A glutamate at the start of a helix, just beyond a short loop, was the most distinctive residue of the binding site, with both chains of an antibody Fv converging on it. The target was a DUF222 domain-containing protein from Actinomycetota.

Target sequence: MMFSKPTTEQLLAGIAEQLRTTVMAEIQTEPTKILLQQIDQILMGCSRRAAHEIAFVHEEALRVATLTGKDLGIPASLHLDDVVAWYQRVSTALSDEVEAAFASGDQARIDAARAALDARSAVEMQILGALDLVGRG

Starting Fv: VH: QVQLKQSGPGLVQPGGSLSITCTVSGFPLSSYDFHWVRQSPGKGLEWLGVIYYGGSTRYNTPFTSRLSINKDNSKSQVFFKMNSLQSNDTAIYYCARPSNGFLSELDYWGQGTLVTVSA VL: DIQMTQSPVILSVSPGERVSFSCRASQSIGEYLHWYQQRTNGSPRLLIKYAKTLESGIPSRFSGSGSGTDFTLSINSVESEDIADYYCQQAYSTPYTFGAGTKLELK

In silico complex, binder last:
Amino acid sequence: MMFSKPTTEQLLAGIAEQLRTTVMAEIQTEPTKILLQQIDQILMGCSRRAAHEIAFVHEEALRVATLTGKDLGIPASLHLDDVVAWYQRVSTALSDEVEAAFASGDQARIDAARAALDARSAVEMQILGALDLVGRG
Amino acid sequence: QVQLKQSGPGLVQPGGSLSITCTVSGFPLSSYDFHWVRQSPGKGLEWLGVIYYGGSTRYNTPFTSRLSINKDNSKSQVFFKMNSLQSNDTAIYYCARPSNGFLSELDYWGQGTLVTVSA
Amino acid sequence: DIQMTQSPVILSVSPGERVSFSCRASQSIGEYLHWYQQRTNGSPRLLIKYAKTLESGIPSRFSGSGSGTDFTLSINSVESEDIADYYCQQAYSTPYTFGAGTKLELK
Repeated sequence: MMFSKPTTEQLLAGIAEQLRTTVMAEIQTEPTKILLQQIDQILMGCSRRAAHEIAFVHEEALRVATLTGKDLGIPASLHLDDVVAWYQRVSTALSDEVEAAFASGDQARIDAARAALDARSAVEMQILGALDLVGRG
Repeated sequence: QVQLKQSGPGLVQPGGSLSITCTVSGFPLSSYDFHWVRQSPGKGLEWLGVIYYGGSTRYNTPFTSRLSINKDNSKSQVFFKMNSLQSNDTAIYYCARPSNGFLSELDYWGQGTLVTVSA
Repeated sequence: DIQMTQSPVILSVSPGERVSFSCRASQSIGEYLHWYQQRTNGSPRLLIKYAKTLESGIPSRFSGSGSGTDFTLSINSVESEDIADYYCQQAYSTPYTFGAGTKLELK
């Protein structure tokens, strides 16, 4: 079956595990090890995205619909291009409400818009994790 | 704050074994490589090996047959074991960690464990 | 293995003088070189990472330069607390290797 185990999340995590163990053991130079660490972080981010992305997009659409009072519809299909196009409408609705809330000066409206932005940031952090962007330090 | 605390000094008979535990605090052990370095009058500072954050190891060539490095991330402990010690293995043994999780700039060092091999 | 050669073996200077420590690698290591200070009875202390980057908490009188095979650690005005042994370490490839050290002493 197409959706049997291993899932895409599990495959990506499995590849990252092989990099951390088997492949890392074969590498002698620091520039290559730094590259492998960056690849490991990207693979683990992709793994978390594969595990949660659909749920997180759905949950954000619900928050934005509640915040704006708008009918944001559904995607034309569940293929990625259609979901992306639909999510762009969700994201535009959020941006428009943020602008309107700040222009209004209504503190309750501003607070609600800020809460929606904070929720998006928290979800993005769950997928990206705490990336070490310092590199070589 | 980051701390690396090594188990106490050892007197080892020739042919004996050495075990040192490095207990760490202030950071998650699973996110850092962990190195062992010794210092002796004969050879100065000598890198012995590393356990990478993912759990694999690499040892300096003369030690591959008699050195084992392991860790337990949940207990924040790194374990160093070396077998078949001889008099020229008398040294101060250090555990060390990189500053940023990168592999080699050893910013944090344990206090050292003096190991004496005597006949 | 990459061999690291430090010179001189001993540096004797007066307080306030500028000193330089030399480290040479047997092959190009780019900038993958670290400098350590070790005082009597102490653990090594990282001073400079990646040839040139001063580690946090290290006085600005310390600086590093070089790339490839030739590297220099400098103290622009030596203080009495700088009495120590100084080691370079190549960090380009395993096994990582250290120089034999340079002892800094005051006249």

Nothing was measured in a laboratory: all structures and outcomes were computed predictions. Binder residues are marked HC (heavy chain) or LC (light chain) and numbered sequentially along each chain, not by an antibody scheme.

In the starting model, this glutamate, target Glu30, formed hydrogen bonds with HC Ser104 and LC Tyr96 and lay against LC Tyr32, with the like charge of HC Glu105 nearby. CDR-L3 ran along target Gln28 to Pro31, while CDR-H2 covered the helical stretch from target Arg20 to Ala25. Target Lys33 formed a salt bridge with HC Asp33, and HC Phe102 rested on target Ile34, Gln37 and Gly135.

## Trial 1: HC L103Y

With HC L103Y, the binder likely ranked alongside the starting design in predicted binding. The CDR-H3 leucine had only grazed target Glu30, Lys33 and Ile34, whereas the tyrosine packed against Ile34. An aromatic ring is a reasonable partner for isoleucine, but the closer contact brought no evident benefit. The starting Fv remained the working design.

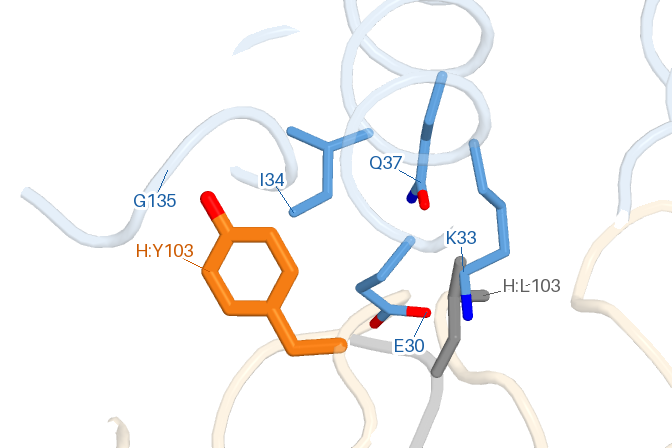
HC L103Y with target Glu30, Lys33, Ile34, Gln37 and Gly135, showing the old side chain in gray, the new one in orange and target residues in blue. Each close-up shows one of several predicted models, with close polar atoms joined by dashes; only those that persist from model to model count as bonds in the text.

## Trial 2: LC E31V

The model suggested that LC E31V left affinity for the target where it was. Neither glutamate nor valine made a steady target contact from this CDR-L1 position, which probably explains why exchanging a charge for a hydrophobic branch mattered so little. The substitution was not kept.

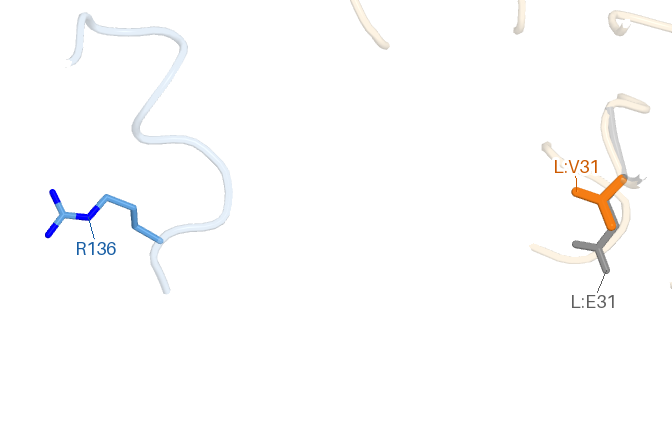
LC E31V with target Arg136.

## Trial 3: HC Y53F

The HC Y53F variant was predicted to bind about as well as the working design. In CDR-H2, the tyrosine had packed against target Arg20 and Gln37 and hydrogen-bonded to Asp40. Phenylalanine, lacking the hydroxyl, kept only the Arg20 contact.

Among other changes, target Lys33 lost its contacts with HC Asp33 and HC Tyr52, while HC Asn100 gained a hydrogen bond to target Gln37 and HC Phe102 reached target Arg20. Gains may have offset losses, and the tyrosine was retained.

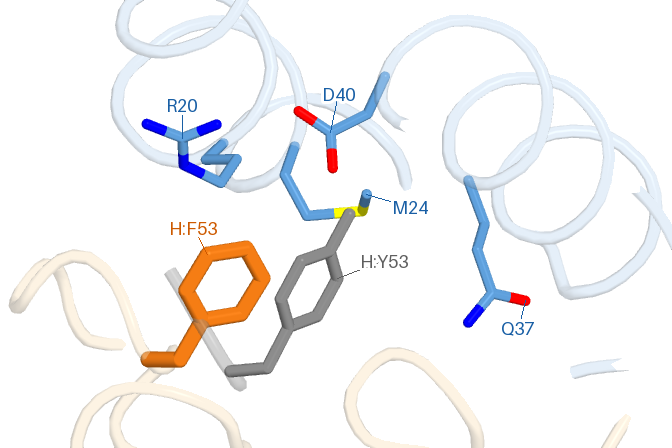
HC Y53F with target Arg20, Met24, Gln37 and Asp40.

## Trial 4: LC Y92H

The substitution LC Y92H was made, and the predicted outcome for binding was no change. Histidine reproduced the contacts of the CDR-L3 tyrosine, lying against target Thr29 and Pro31 and keeping the backbone-to-backbone hydrogen bond with Glu30. That bond needs no particular side chain, and either ring apparently sufficed for the packing.

Elsewhere, the salt bridge to target Lys33 and the hydrogen bond to target Asp40 again disappeared, while HC Asn100 bonded to target Gln37. The working design stayed as it was.

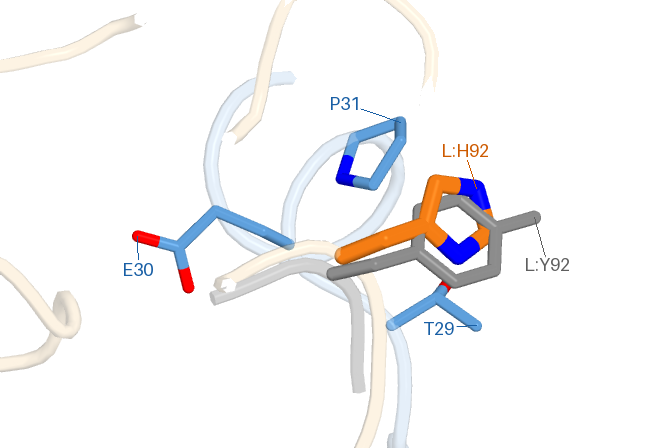
LC Y92H with target Thr29, Glu30 and Pro31.

## Trial 5: LC Y32N

With LC Y32N, the binder likely fell below the working design in predicted binding. The CDR-L1 tyrosine had covered target Glu30 and Pro31, and the asparagine variant could not be placed on the target with confidence. Aromatic rings pack well against proline, and a short polar amide probably could not supply the same surface. The tyrosine was kept.

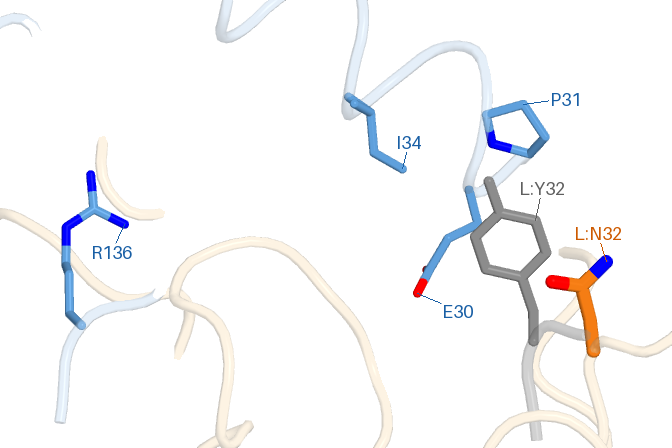
LC Y32N with target Glu30, Pro31, Ile34 and Arg136.

## Trial 6: HC S56A and HC G101S

The model suggested that HC S56A and HC G101S together left affinity higher than before. In CDR-H2, HC Ser56 had hydrogen-bonded to the backbone of target Arg20 and Thr21 and packed against Thr21 and Ala25. Alanine gave up the bonds but extended the packing to target Met24. In CDR-H3, HC Gly101 had made no steady contact, and the new serine just brushed target Gln37.

A methyl group may have suited the largely nonpolar helix face, and serine may have restrained the loop relative to glycine. Neither substitution was tested alone, so the gain could be assigned only to the pair. Both entered the working design.

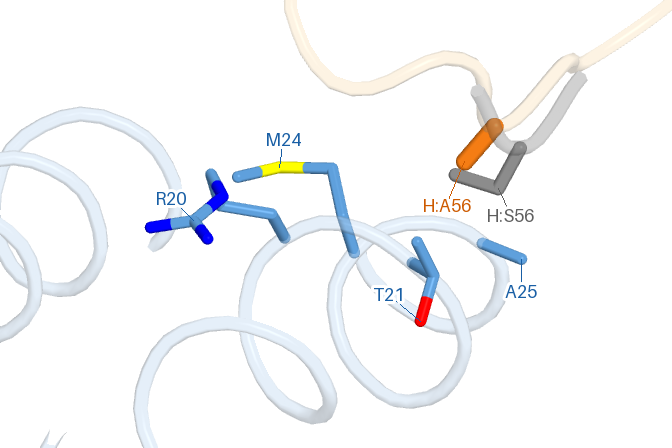
HC S56A with target Arg20, Thr21, Met24 and Ala25.

## Trial 7: HC F102M

The HC F102M variant was predicted to bind the target less well. In the updated working design, this CDR-H3 phenylalanine lay against target Met24, Lys33 and Gln37, and its backbone hydrogen-bonded to Lys33. Methionine retained only the packing with Gln37. Although also hydrophobic, its narrow, flexible chain probably covered this surface less effectively than a ring. Phenylalanine stayed.

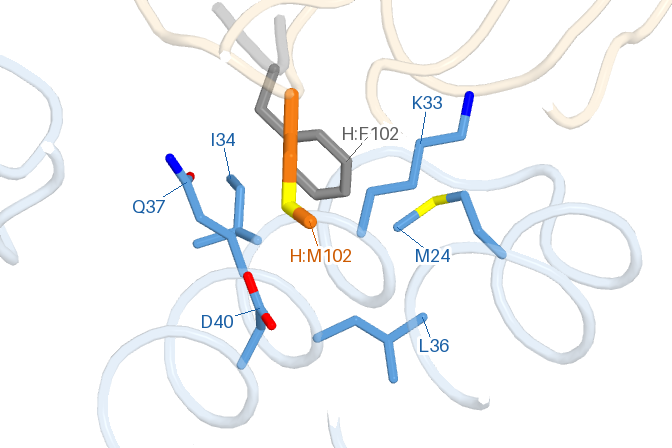
HC F102M with target Met24, Lys33, Ile34, Leu36, Gln37 and Asp40.

## Trial 8: LC Y96W

The binder received LC Y96W, and the computed outcome for binding was an improvement. The CDR-L3 tyrosine had hydrogen-bonded to target Glu30 and Lys33, whereas tryptophan made only glancing contact with Glu30. Nearby, LC Thr94 gained a hydrogen bond to the backbone of target Gln28, and HC Ser104 exchanged a backbone hydrogen bond to target Glu30 for packing. HC Phe102 lost its bond to target Lys33, and HC Leu103 its packing against target Ile34.

These contacts did not readily explain the gain, although the larger ring may have changed how the neighbouring loops sat. The substitution was carried forward.

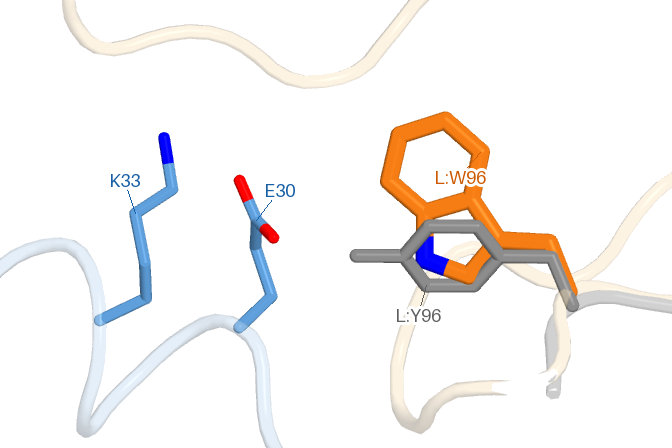
LC Y96W with target Glu30 and Lys33.

## Trial 9: HC Y52S

With HC Y52S, the binder ranked far below the working design in predicted binding. The CDR-H2 tyrosine had spanned target Met24 and Lys33, and no reliable binding arrangement emerged with serine. A ring can lie against both methionine and the hydrocarbon part of lysine, a reach that serine presumably lacked. The substitution was discarded.

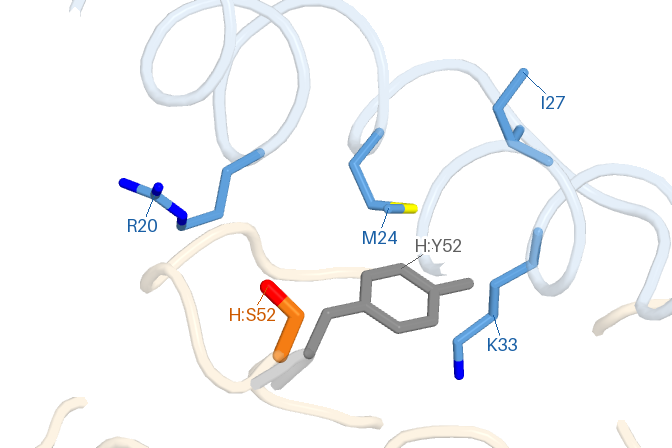
HC Y52S with target Arg20, Met24, Ile27 and Lys33.

## Trial 10: HC S101Y

The model suggested that HC S101Y left affinity far lower than before. HC Ser101 by now hydrogen-bonded through its backbone to target Gln37, but with tyrosine the binder's position became uncertain. Since glycine and serine had both been accommodated, the bulky ring may have crowded a place where the loop approached the helix closely. Serine was retained.

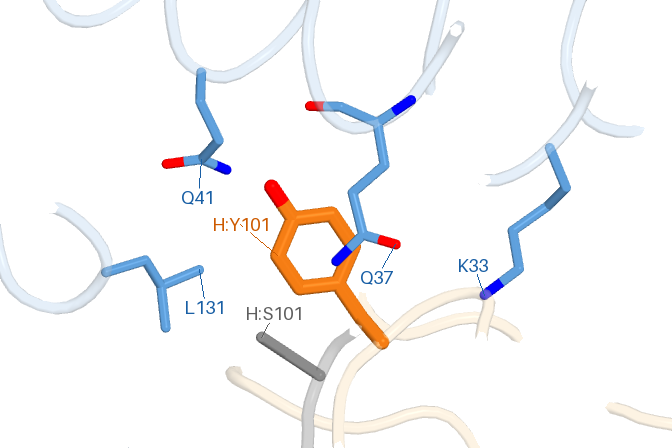
HC S101Y, with the variant laid onto the earlier design's pose, beside target Lys33, Gln37, Gln41 and Leu131.

## Trial 11: HC S104H and LC Y32R

The variant carrying HC S104H and LC Y32R was predicted to bind far worse. Both original residues had packed against target Glu30, with LC Tyr32 also covering target Pro31, and the variant yielded no dependable model of the complex.

Histidine added bulk beside the glutamate, while arginine removed a ring whose replacement had already been costly in trial 5. Either or both could have caused the decline, and neither was kept.

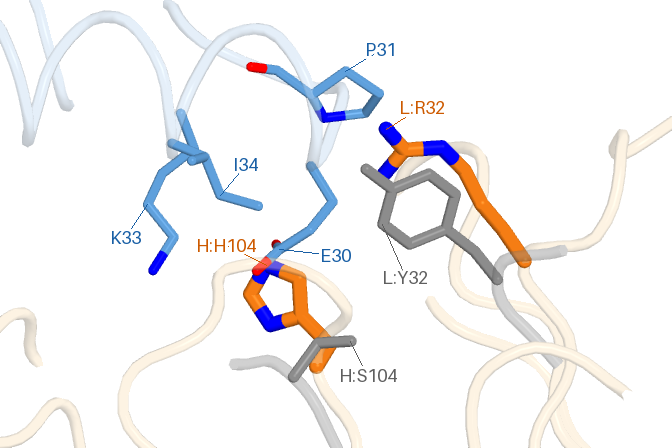
HC S104H and LC Y32R, with the variant laid onto the earlier design's pose, beside target Glu30, Pro31, Lys33 and Ile34.

## Trial 12: HC Y52W

The substitution HC Y52W was made, and the predicted outcome for binding was a steep decline. Whereas tyrosine had fitted against target Met24 and Lys33, the tryptophan variant could not be positioned reliably. Aromatic character alone thus seemed insufficient: the indole may have been too wide, or the tyrosine hydroxyl may have mattered. The working design was unchanged.

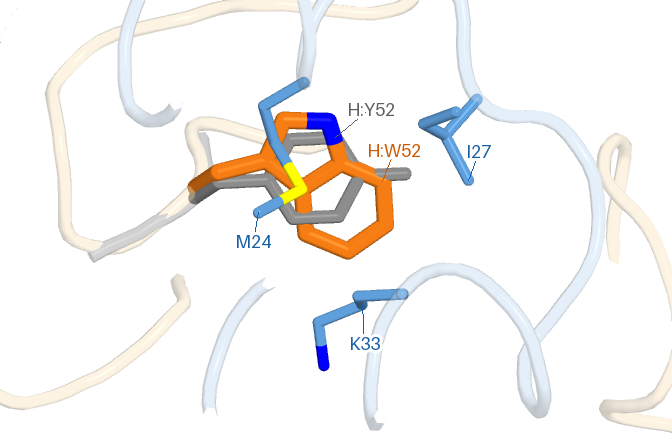
HC Y52W with target Met24, Ile27 and Lys33.

## Trial 13: HC P28Q and HC Y52G

With HC P28Q and HC Y52G, modelled binding fell far below that of the working design. HC position 28, in CDR-H1, had no steady target contact before or after, while glycine at HC position 52 lost the packing against target Met24 and Lys33. The binder shifted, breaking the HC Asp33 salt bridge and taking HC Tyr53 off target Met24 and Gln37. New contacts, including HC Phe102 against target Met24, apparently did not compensate.

Trials 9 and 12 made the lost tyrosine the likelier cause, although a contribution from HC P28Q could not be excluded. Both substitutions were dropped.

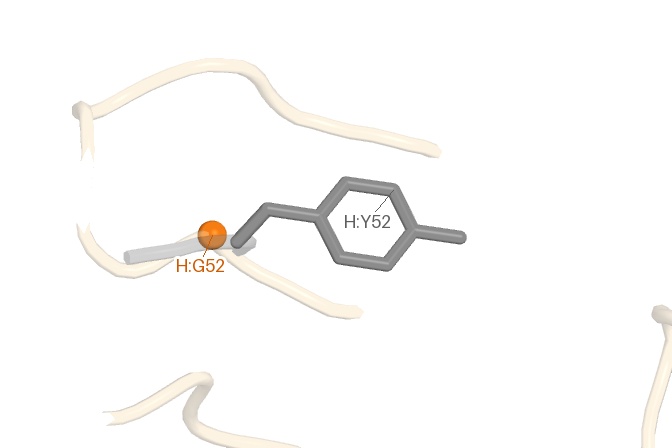
HC Y52G, with the old binder laid onto the new pose and no target residue close enough to be drawn.

## Trial 14: HC S104R

The model suggested that HC S104R left affinity much lower than before. The CDR-H3 serine had sat against target Glu30, and the arginine variant gave no trustworthy placement. Arginine can form a salt bridge with glutamate, but only with room for its long side chain. Limited space would account for this result and also fit the histidine variant of trial 11. Serine was kept.

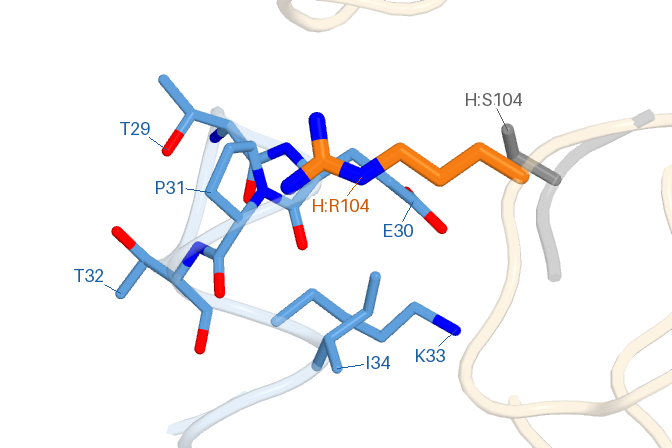
HC S104R, with the variant laid onto the earlier design's pose, beside target Thr29 to Ile34.

## Trial 15: HC L103E

The HC L103E variant was predicted to bind the target better. Like the leucine before it, glutamate only skimmed target Glu30, and the one new contact lay elsewhere, between HC Arg58 and target Ile27. The local contacts did not explain the gain, particularly as it brought like charges near each other. An indirect effect on CDR-H3 was possible. The substitution joined the working design.

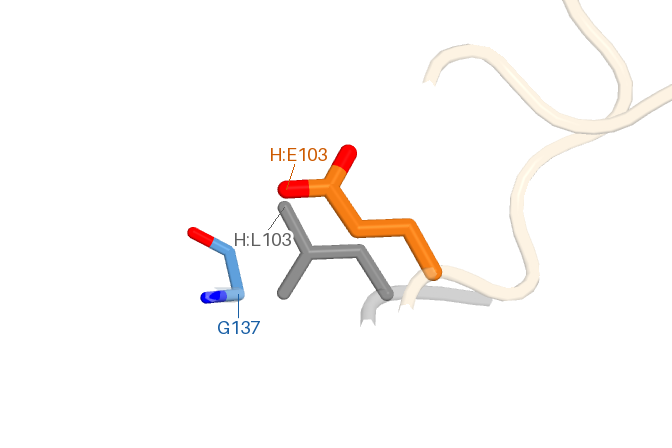
HC L103E with target Gly137.

## The resulting design

The best design combined HC S56A, HC G101S, HC L103E and LC Y96W. It ranked far above the starting Fv in predicted binding, and its interface was modelled with moderate confidence.

Final Fv: VH: QVQLKQSGPGLVQPGGSLSITCTVSGFPLSSYDFHWVRQSPGKGLEWLGVIYYGGATRYNTPFTSRLSINKDNSKSQVFFKMNSLQSNDTAIYYCARPSNSFESELDYWGQGTLVTVSA VL: DIQMTQSPVILSVSPGERVSFSCRASQSIGEYLHWYQQRTNGSPRLLIKYAKTLESGIPSRFSGSGSGTDFTLSINSVESEDIADYYCQQAYSTPWTFGAGTKLELK

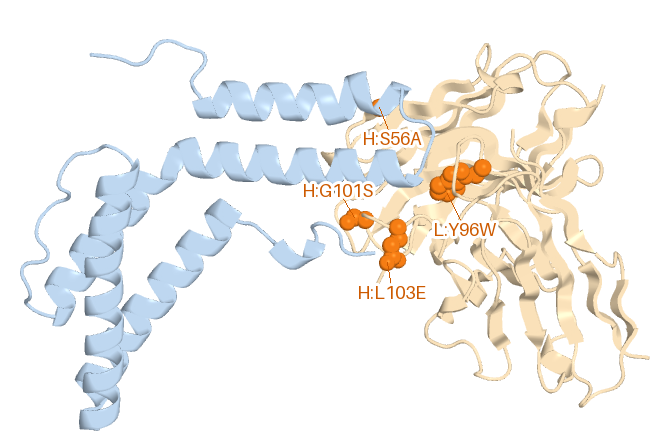
The whole final complex, with the target in pale blue, the binder in pale orange and the side chains that differ from the start as orange spheres.

## What the predictions favored

The predictions favored aromatic side chains of the right size at the main packing positions. The clearest was HC Tyr52, against target Met24 and Lys33, where both smaller and larger replacements fared far worse. LC Tyr32 was preferred over asparagine against target Glu30 and Pro31. HC Phe102 was preferred over methionine, although its partners varied and ended as target Gln37, Gln38 and Gln41.

Small residues were favored alongside these rings: HC Ser104 against target Glu30 and, as a pair, HC Ala56 on target Thr21, Met24 and Ala25 with HC Ser101 beside target Gln37. LC Trp96 and HC Glu103 improved predicted binding despite little direct contact.

HC Arg58, LC Tyr92 and LC Thr94 hydrogen-bonded to the target backbone in and around the loop preceding Glu30, with histidine an acceptable substitute at LC position 92. The HC Asp33 salt bridge to target Lys33 and the HC Tyr53 bond to target Asp40 were present in the final design, but earlier variants had lost both without a predicted cost.

The predictions argued against replacing HC Tyr52, removing the rings of LC Tyr32 or HC Phe102, and adding bulk at HC positions 101 or 104, even where a positive charge seemed a natural match for target Glu30.